# Mutational analysis of an antibody Fv designed against HxlR

The target was the HTH-type transcriptional activator HxlR from Cyanophyceae.

Target sequence: MVRGEKDSDCPVESAVKVLSGKWKILILWELRETPKRFAELRRGVTGITEKMLIQQLKELEKDRIIHRKDFHEMPPKVEYSLTERGRKLKPVFDALWKWGREQIQESS

Starting Fv, with each chain numbered sequentially: VH: QITLKESGPTLVKPTQTLTLTCTVSGFSLTEYGVNWIRQPPGKALEWLGVILPDDRKFYNAAFMSRLTITKDNSKNQVVLTMNNMDPVDTATYYCARQDIDIDYAPFDYWGQGTLVTVSS VL: DIQMTQSPSSLSASVGDRVTITCKASQDIDYGLAWYQQKPGKAPKLLIYDATIRETGVPDRFSGSGYGTDFTFTISSLQPEDIATYFCQQLYAGAYTFGQGTKLEIK

Predicted structure:
Amino acid sequence: MVRGEKDSDCPVESAVKVLSGKWKILILWELRETPKRFAELRRGVTGITEKMLIQQLKELEKDRIIHRKDFHEMPPKVEYSLTERGRKLKPVFDALWKWGREQIQESS
Amino acid sequence: QITLKESGPTLVKPTQTLTLTCTVSGFSLTEYGVNWIRQPPGKALEWLGVILPDDRKFYNAAFMSRLTITKDNSKNQVVLTMNNMDPVDTATYYCARQDIDIDYAPFDYWGQGTLVTVSS
Amino acid sequence: DIQMTQSPSSLSASVGDRVTITCKASQDIDYGLAWYQQKPGKAPKLLIYDATIRETGVPDRFSGSGYGTDFTFTISSLQPEDIATYFCQQLYAGAYTFGQGTKLEIK
């Protein structure tokens, strides 16, 4: 008999760990089409604090979902973009957007 | 608690080399840049240069020929060396932290500054 | 270099007054401007960055506005502890440059 171990092998749980919290999905939504500067992300993700954005970007980079490009300039310039792995989440972003739009329209 | 503190001689003779040390606490020099700034008496602040987390250095062109910034990450120290000091270099010298991942990143923490007087 | 022209050079006001200080850049610097407070004998303290964003822990009476070349720093209701020199800094291009400062005194 094979024992199922949801807490160790569940694909949905693994995906949720990568996307956990309120902010990561919203950050990735901002990155869905073009690379963004830090300030563009901060403005695009309403209500996020700078400290929280810094932390979330570090976690997403560690998980190889986003790429941080350093332009080696003065003043320093950095951009964030989706990796190939991160771009595979676009259908998830689109599904969330579609479902959310329907909820907003219905709650009027 | 994030702190920066400048230390070194307060009196330097003309032509001598100034060496100032910025000792930092509460953050890593591998994550934040450190800038050097000075203020001559009664004048505006002047940016001297920066050392970045990856050791890249950028200097104000006006001082570039006389200026070297180095660091030791394990000692939490950033060192400013300025050759051929002149009485016009009399100023209060500051170090300040900068998070280079932030667009137009401000200097979020400053040292208290140290007055360096250049005279015979 | 980008010149930052700050005005006034000094200012005297009463507790409760609205205080306004301006900085003008010699060219467009986008929102790349910060405001600092320096009390006598103390380290400079960051108040405002990106022209409009208050640093964590900075009281609500401090605000910044502007974009491009013309920037304004406001203290909505002056408090006795606000005696200091205030200066702006452009962070748009190297070399970074500063306004000459505004010395604020209480009447």
């Amino acid at each position: 008999m094979v024992r199922g171990e949801k807490d160790s092998d569940c694909p949905v749980e693994s995906a949720v760990k990568v996307l956990s919290g309120k902010w990561k999905i919203l950050i990735l939504w901002e990155l869905r089409e073009t690379p963004k500067r830090f300030a563009e992300l901060r403005r695009g993700v309403t209500g996020i604090t700078e400290k929280m954005l810094i932390q979330q970007l570090k976690e997403l980079e560690k998980d190889r979902i986003i790429h941080r490009k350093d332009f080696h300039e003065m003043p320093p310039k950095v951009e964030y973009s989706l990796t190939e792995r991160g771009r595979k989440l676009k259908p998830v972003f689109d599904a969330l957007w579609k479902w959310g739009r329907e909820q907003i329209q219905e709650s009027s | 608690q994030i702190t920066l503190k400048e230390s070194g001689p307060t009196l330097v003779k003309p032509t001598q080399t100034l060496t100032l040390t910025c000792t930092v606490s509460g953050f890593s020099l591998t994550e934040y840049g450190v800038n050097w700034i000075r203020q001559p008496p009664g004048k505006a602040l002047e940016w001297l240069g920066v050392i970045l987390p990856d050791d890249r250095k950028f200097y104000n062109a006006a001082f570039m020929s006389r200026l070297t910034i180095t660091k030791d990450n394990s000692k939490n120290q950033v060192v400013l060396t300025m050759n051929n000091m002149d009485p016009v270099d009399t100023a209060t010298y500051y170090c300040a932290r900068q998070d280079i991942d932030i667009d137009y990143a401000p200097f979020d923490y400053w040292g208290q500054g140290t007055l360096v007087t250049v005279s015979s | 270099d980008i010149q930052m022209t700050q005005s006034p050079s000094s200012l005297s006001a009463s507790v409760g007054d609205r205080v306004t200080i301006t900085c003008k850049a010699s060219q467009d610097i986008d929102y790349g401007l910060a405001w600092y407070q320096q009390k006598p004998g103390k380290a400079p303290k960051l108040l405002i960055y990106d022209a409009t964003i208050r640093e964590t822990g900075v009281p609500d009476r401090f605000s910044g506005s502007g974009y491009g070349t013309d920037f304004t720093f406001t203290i909505s209701s002056l408090q006795p502890e606000d005696i200091a020199t205030y200066f702006c800094q452009q962070l748009y291009a190297g070399a970074y440059t500063f306004g000459q400062g505004t010395k604020l005194e209480i009447k």

Nothing was measured experimentally; all structures and outcomes described here were computed predictions.

## 1. Heavy D99S + D103L

Predicted affinity fell sharply with heavy D99S + D103L, and the starting design remained the reference. Heavy Asp99 had only grazed target Ile54, whereas heavy Asp103 had formed a salt bridge with target Arg37 and a hydrogen bond to the backbone of target Ala39. Leucine can make neither bond, a plausible cause, although the mutations were not separated and the variant had no reliable pose.

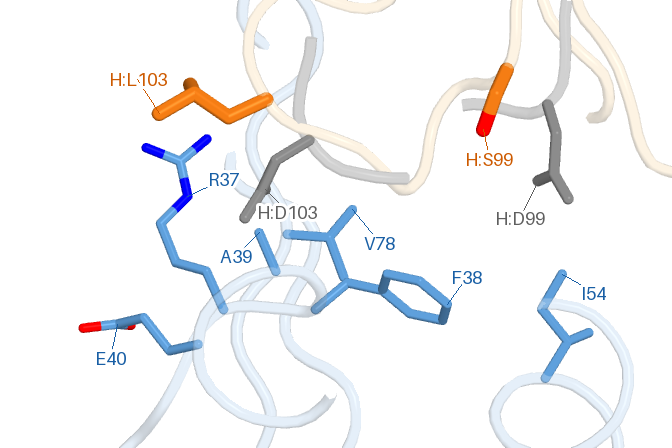
Heavy D99S + D103L near target Arg37, Ala39 and Ile54, with old side chains gray, new ones orange and target residues blue. Here and below, any dashes link polar atoms that lie close in one sampled model; a bond that most other predictions lack is treated as absent in the text.

## 2. Light A93S

The net result of light A93S was essentially unchanged predicted binding. Alanine and serine both brushed target Pro75, so the added hydroxyl apparently found no partner. The reference was retained.

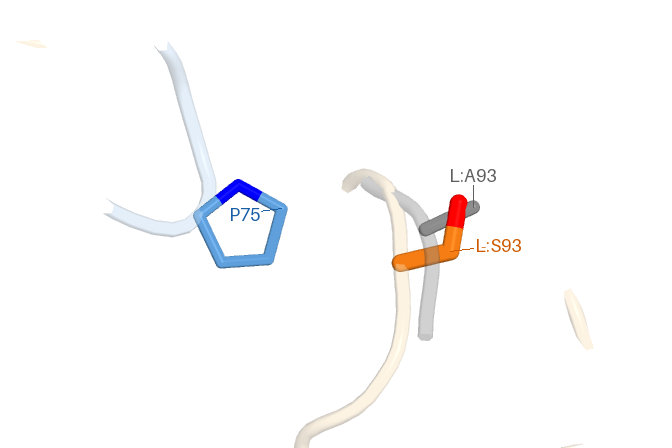
Light A93S beside target Pro75.

## 3. Light Y31R + Y92H

Compared with the reference, light Y31R + Y92H produced equivalent modelled binding and was not adopted. Light Tyr31 had rested against target Arg43, where arginine introduced a like charge; light position 92 stayed marginal to target Pro75. Elsewhere, heavy Glu31 gained a salt bridge to target Lys58 and heavy Asp101 a hydrogen bond to target Tyr80, while heavy Ile102 left target Glu50. These changes may have cancelled out.

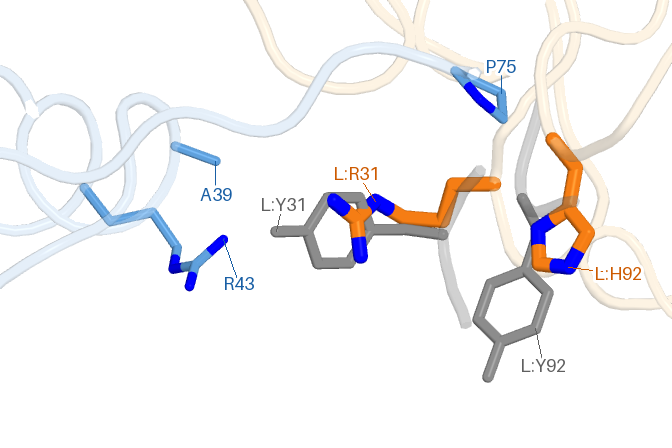
Light Y31R + Y92H with target Ala39, Arg43 and Pro75.

## 4. Heavy F58E + D103E

Following heavy F58E + D103E, the complex was predicted to be less stable, and its geometry was uncertain. Heavy Phe58 had lain against target Glu73 and Met74, unpromising neighbours for an acid. Glutamate at heavy 103 preserved the charge suited to target Arg37 but lengthened the side chain. Either change could have been responsible.

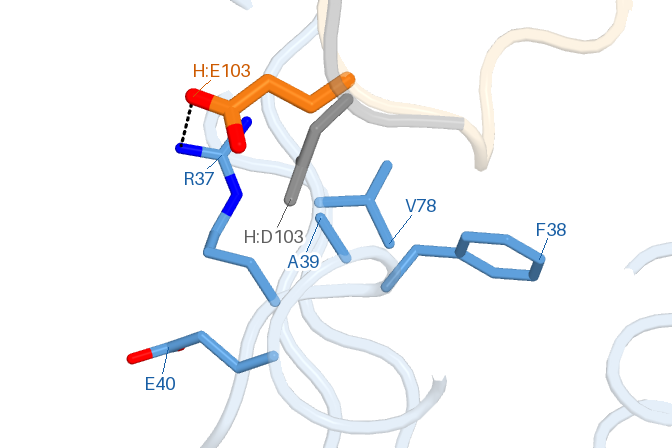
Heavy D103E near target Arg37 and Ala39.

## 5. Heavy D103F

Computed affinity dropped steeply with heavy D103F, and no dependable pose emerged. This single mutation isolated the sensitivity of this CDR-H3 position. Phenylalanine probably failed because its bulky ring could not replace the carboxylate's bonds to target Arg37 and Ala39.

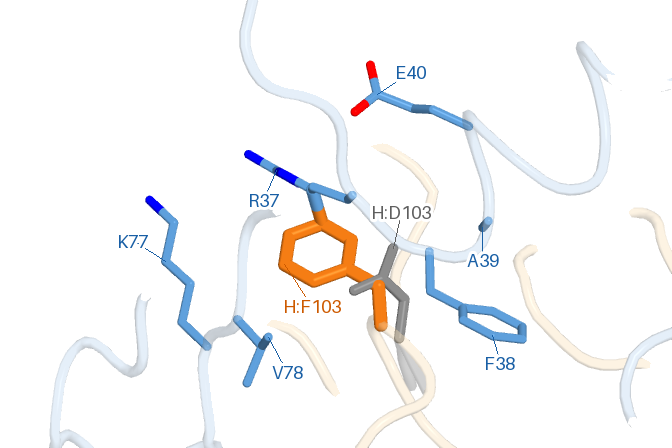
Heavy D103F among target Arg37, Phe38 and Ala39.

## 6. Heavy I100V

On balance, heavy I100V left predicted binding unaffected and was not kept. Valine maintained the hydrophobic contact with target Pro76, suggesting that isoleucine's extra carbon was dispensable. Heavy Phe58 lost its contact with target Glu73 at no evident cost.

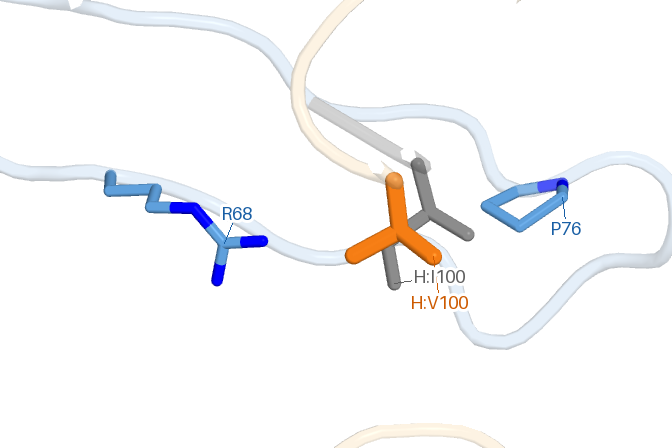
Heavy I100V with target Arg68 and Pro76.

## 7. Heavy V50R + D99W

Relative to the reference, heavy V50R + D99W gave much looser predicted binding. Heavy Val50 had packed against target Met74, and heavy Asp99 had skimmed target Ile54. A charge beside the methionine or crowding by tryptophan might explain the loss, but the variant could not be placed with confidence.

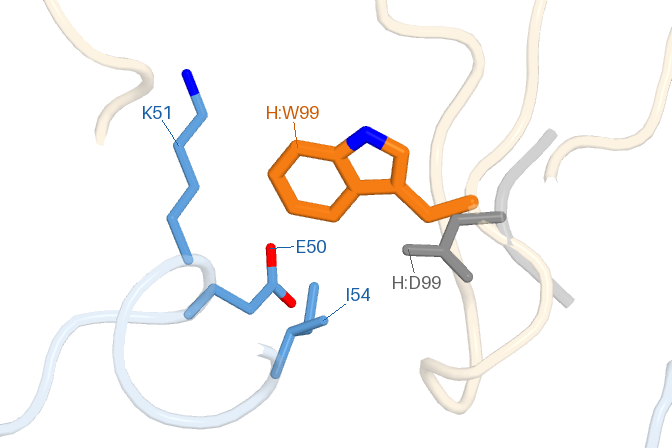
Heavy D99W near target Glu50, Lys51 and Ile54.

## 8. Light Y31D

After light Y31D, the modelled complex was about as stable as the reference, which was retained. Tyrosine's contact with target Arg43 disappeared, and aspartate found no lasting partner despite its complementary charge. This CDR-L1 position therefore seemed to contribute little.

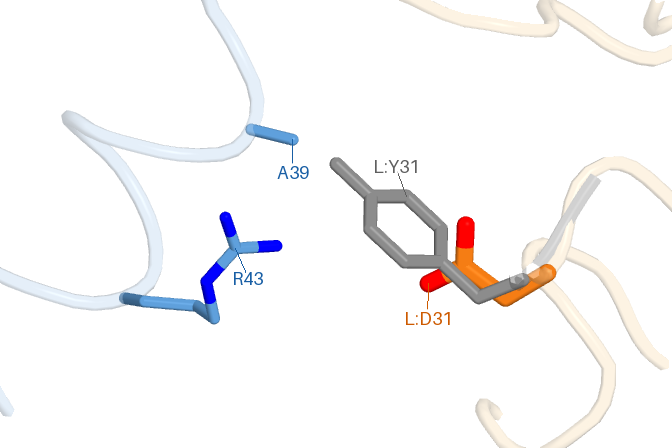
Light Y31D with target Ala39 and Arg43.

## 9. Light Y96V

Predicted affinity stayed level with light Y96V, which was set aside. Tyrosine had covered target Met74 and Pro75, whereas valine scarcely reached the methionine. The contacts did not explain why this loss was tolerated.

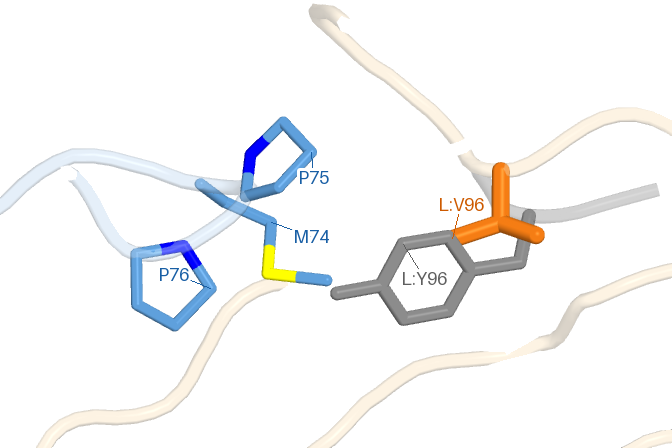
Light Y96V beside target Met74, Pro75 and Pro76.

## 10. Heavy L52I + D103P

The overall effect of heavy L52I + D103P was far poorer predicted binding, without a trustworthy pose. Heavy Leu52 had leaned on target Pro76, a fit that different branching might disturb. Proline removed the carboxylate serving target Arg37 and Ala39 and may also have distorted CDR-H3.

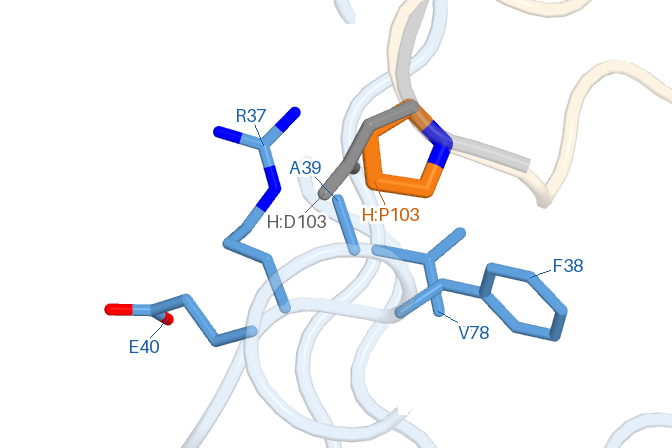
Heavy D103P, superimposed on the earlier design's pose, near target Arg37 and Ala39.

## 11. Heavy V50A + D103K

Set against the reference, heavy V50A + D103K yielded much weaker computed binding and no settled arrangement. Alanine offered target Met74 less surface than valine had, while lysine reversed the charge facing target Arg37. Lost packing and repulsion could both have contributed.

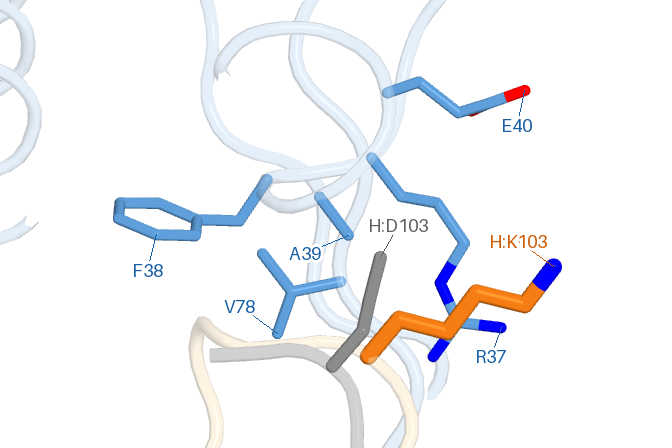
Heavy D103K with target Arg37, Ala39 and Glu40.

## 12. Heavy D103I + light L91F

Following heavy D103I + light L91F, the predicted complex was far less stable and poorly defined. Light Leu91 had made only glancing contact with target Pro75. Losing the bonds from heavy Asp103 to target Arg37 and Ala39 was a likely cause, though crowding by phenylalanine could not be excluded.

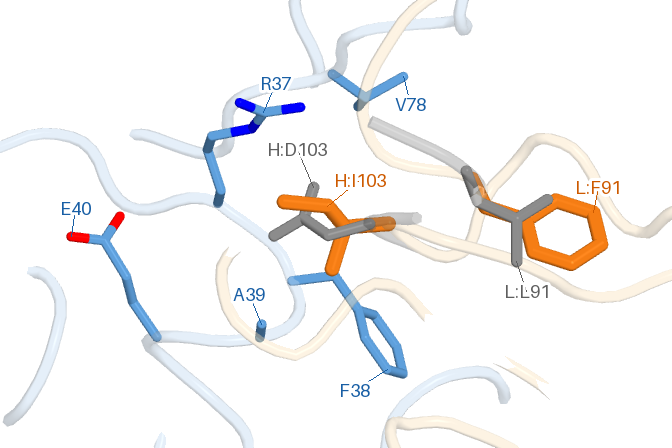
Heavy D103I + light L91F with target Arg37, Phe38 and Ala39.

## 13. Heavy I102Y

Expected affinity declined with heavy I102Y. Isoleucine had nestled against target Phe38, Glu50 and Ile54, all in helices. Tyrosine may have been too large for this site, although its pose was too uncertain to confirm this.

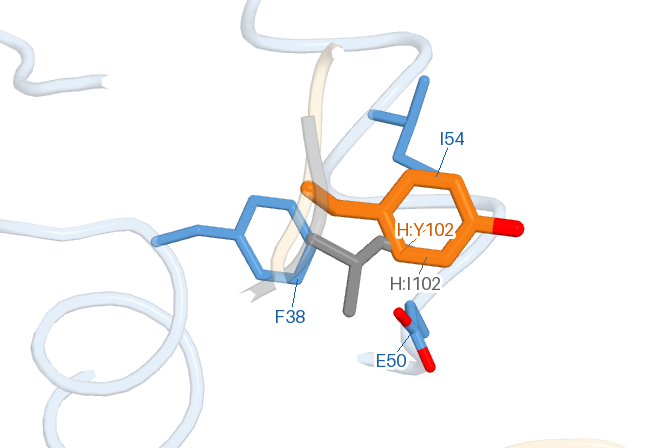
Heavy I102Y among target Phe38, Glu50 and Ile54.

## 14. Heavy E31D

In sum, heavy E31D made no appreciable difference to predicted binding, and the starting design remained the reference. Neither acid held a persistent target contact, so shortening this CDR-H1 side chain presumably sacrificed little.

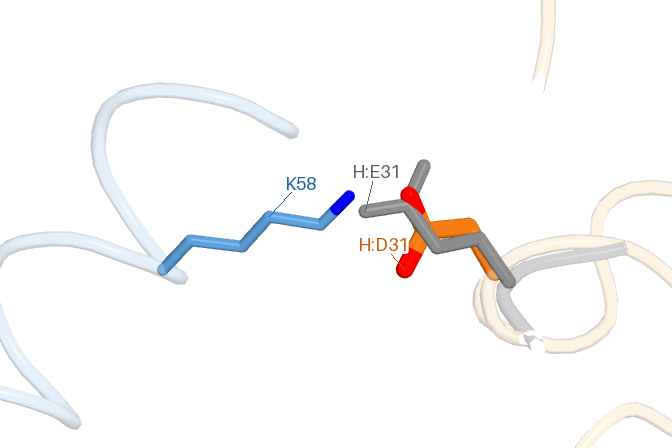
Heavy E31D near target Lys58.

## 15. Heavy D99H + light A93S

Compared with the reference, heavy D99H + light A93S produced much tighter predicted binding, and both mutations were carried forward. Histidine packed against target Ile54, which aspartate had hardly reached, while light Ser93 remained peripheral to target Pro75. Heavy Glu31 gained packing and a salt bridge with target Lys58, and heavy Asp101 met target Val78. Packing was lost between heavy Phe58 and target Glu73, and between light Tyr49 and target Glu50.

Because light A93S alone had been neutral, histidine probably drove the gain. Its largely uncharged ring may have suited the hydrophobic isoleucine better than a carboxylate, offering more reach than serine and less bulk than tryptophan.

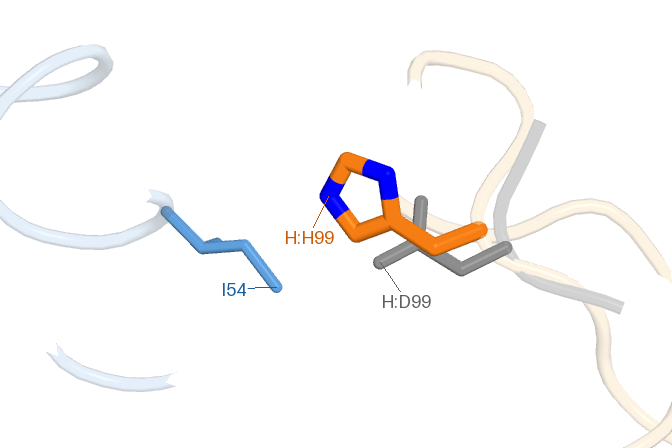
Heavy D99H beside target Ile54.

## 16. Heavy F58Y

After heavy F58Y, the modelled complex was more stable, and this variant became the reference. Both rings lay against target Met74, so the contacts did not explain the gain. The hydroxyl may have suited a partly exposed position while preserving aromatic packing.

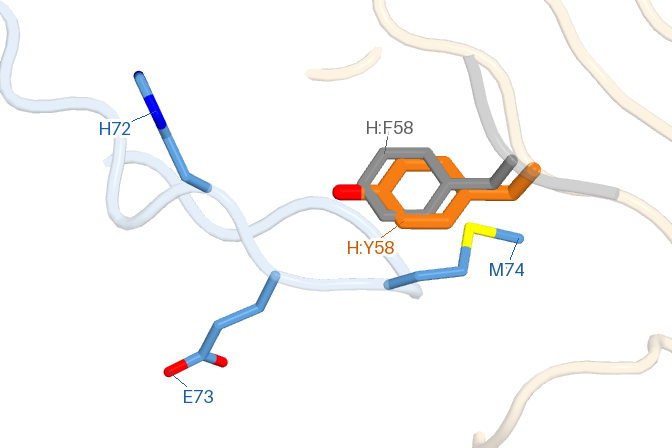
Heavy F58Y with target His72, Glu73 and Met74.

## 17. Heavy D103F + light G94F

Predicted affinity fell far below the new reference with heavy D103F + light G94F, and no credible pose remained. Light Gly94 had sat at the fringe of target Pro75. Added bulk there may have hurt, but heavy D103F, which removed the bonds to target Arg37 and Ala39, had already been damaging alone.

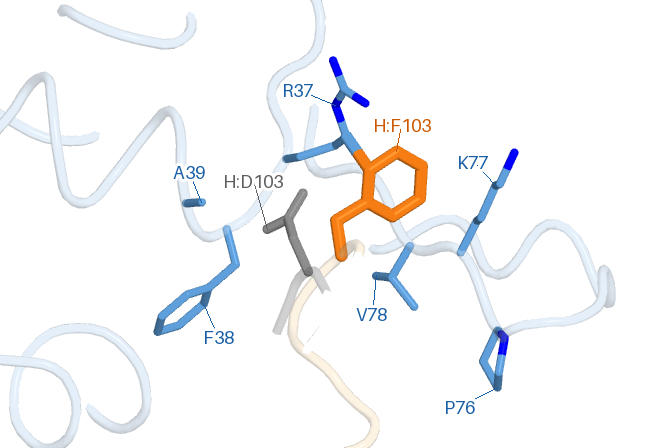
Heavy D103F near target Arg37, Ala39 and Pro76.

## 18. Heavy Y58M + I100Y

The net result of heavy Y58M + I100Y was far poorer predicted binding. Heavy Met58 still touched target Met74, and heavy Tyr100 kept target Pro76 while adding contact with target Arg68 and a hydrogen bond to target Asp70. However, target Met74 exchanged heavy Trp47 and Val50 for heavy Leu52, and heavy Asp101 lost its packing against target Tyr80. This rearrangement may have outweighed the new contacts, though neither mutation could be singled out.

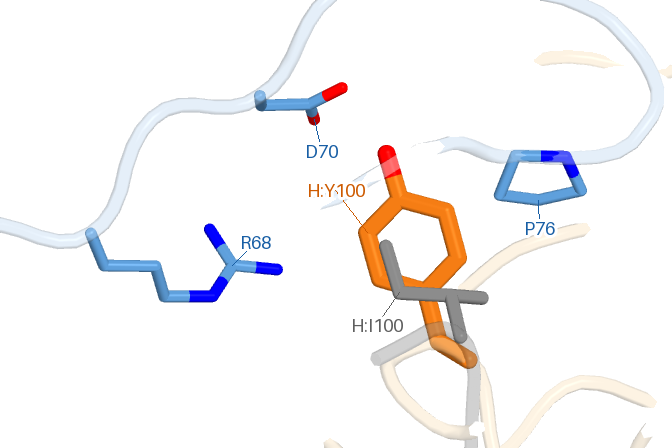
Heavy I100Y with target Arg68, Asp70 and Pro76.

## The resulting design and the target's preferences

The best design combined heavy F58Y + D99H with light A93S. It was predicted to bind far better than the starting Fv, with moderate confidence in its interface.

Final sequence: VH: QITLKESGPTLVKPTQTLTLTCTVSGFSLTEYGVNWIRQPPGKALEWLGVILPDDRKYYNAAFMSRLTITKDNSKNQVVLTMNNMDPVDTATYYCARQHIDIDYAPFDYWGQGTLVTVSS VL: DIQMTQSPSSLSASVGDRVTITCKASQDIDYGLAWYQQKPGKAPKLLIYDATIRETGVPDRFSGSGYGTDFTFTISSLQPEDIATYFCQQLYSGAYTFGQGTKLEIK

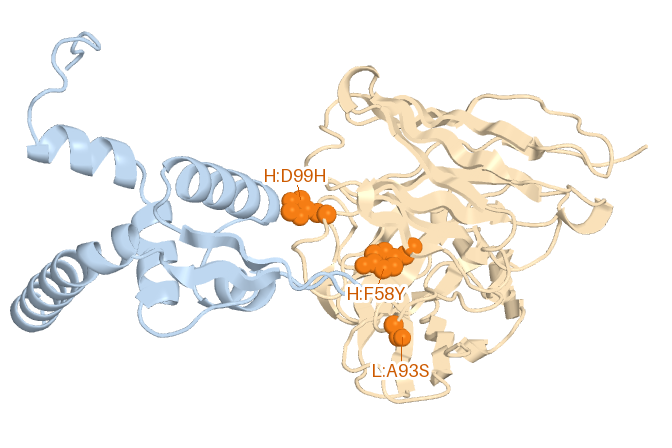
The final complex, with the target pale blue, the binder pale orange and the mutated side chains as orange spheres.

The predictions most consistently favored aspartate at heavy 103, bonded to target Arg37 and Ala39. Nearby, they favored histidine at heavy 99 against target Ile54, isoleucine over tyrosine at heavy 102 against target Phe38, and isoleucine or valine at heavy 100 against target Pro76. Target Met74 was best served by tyrosine at heavy 58, alongside heavy Trp47 and Val50. Heavy Glu31, Arg56 and Asp101 supplied salt bridges to target Lys58, Asp70 and Arg68, respectively, although the latter two pairs were never varied.

Light positions 31, 92, 93 and 96 tolerated the substitutions tried. The predictions argued against replacing heavy Asp103 and, less conclusively because those mutations came in pairs, against charges beside target Met74 or very bulky rings at heavy 99 and 100.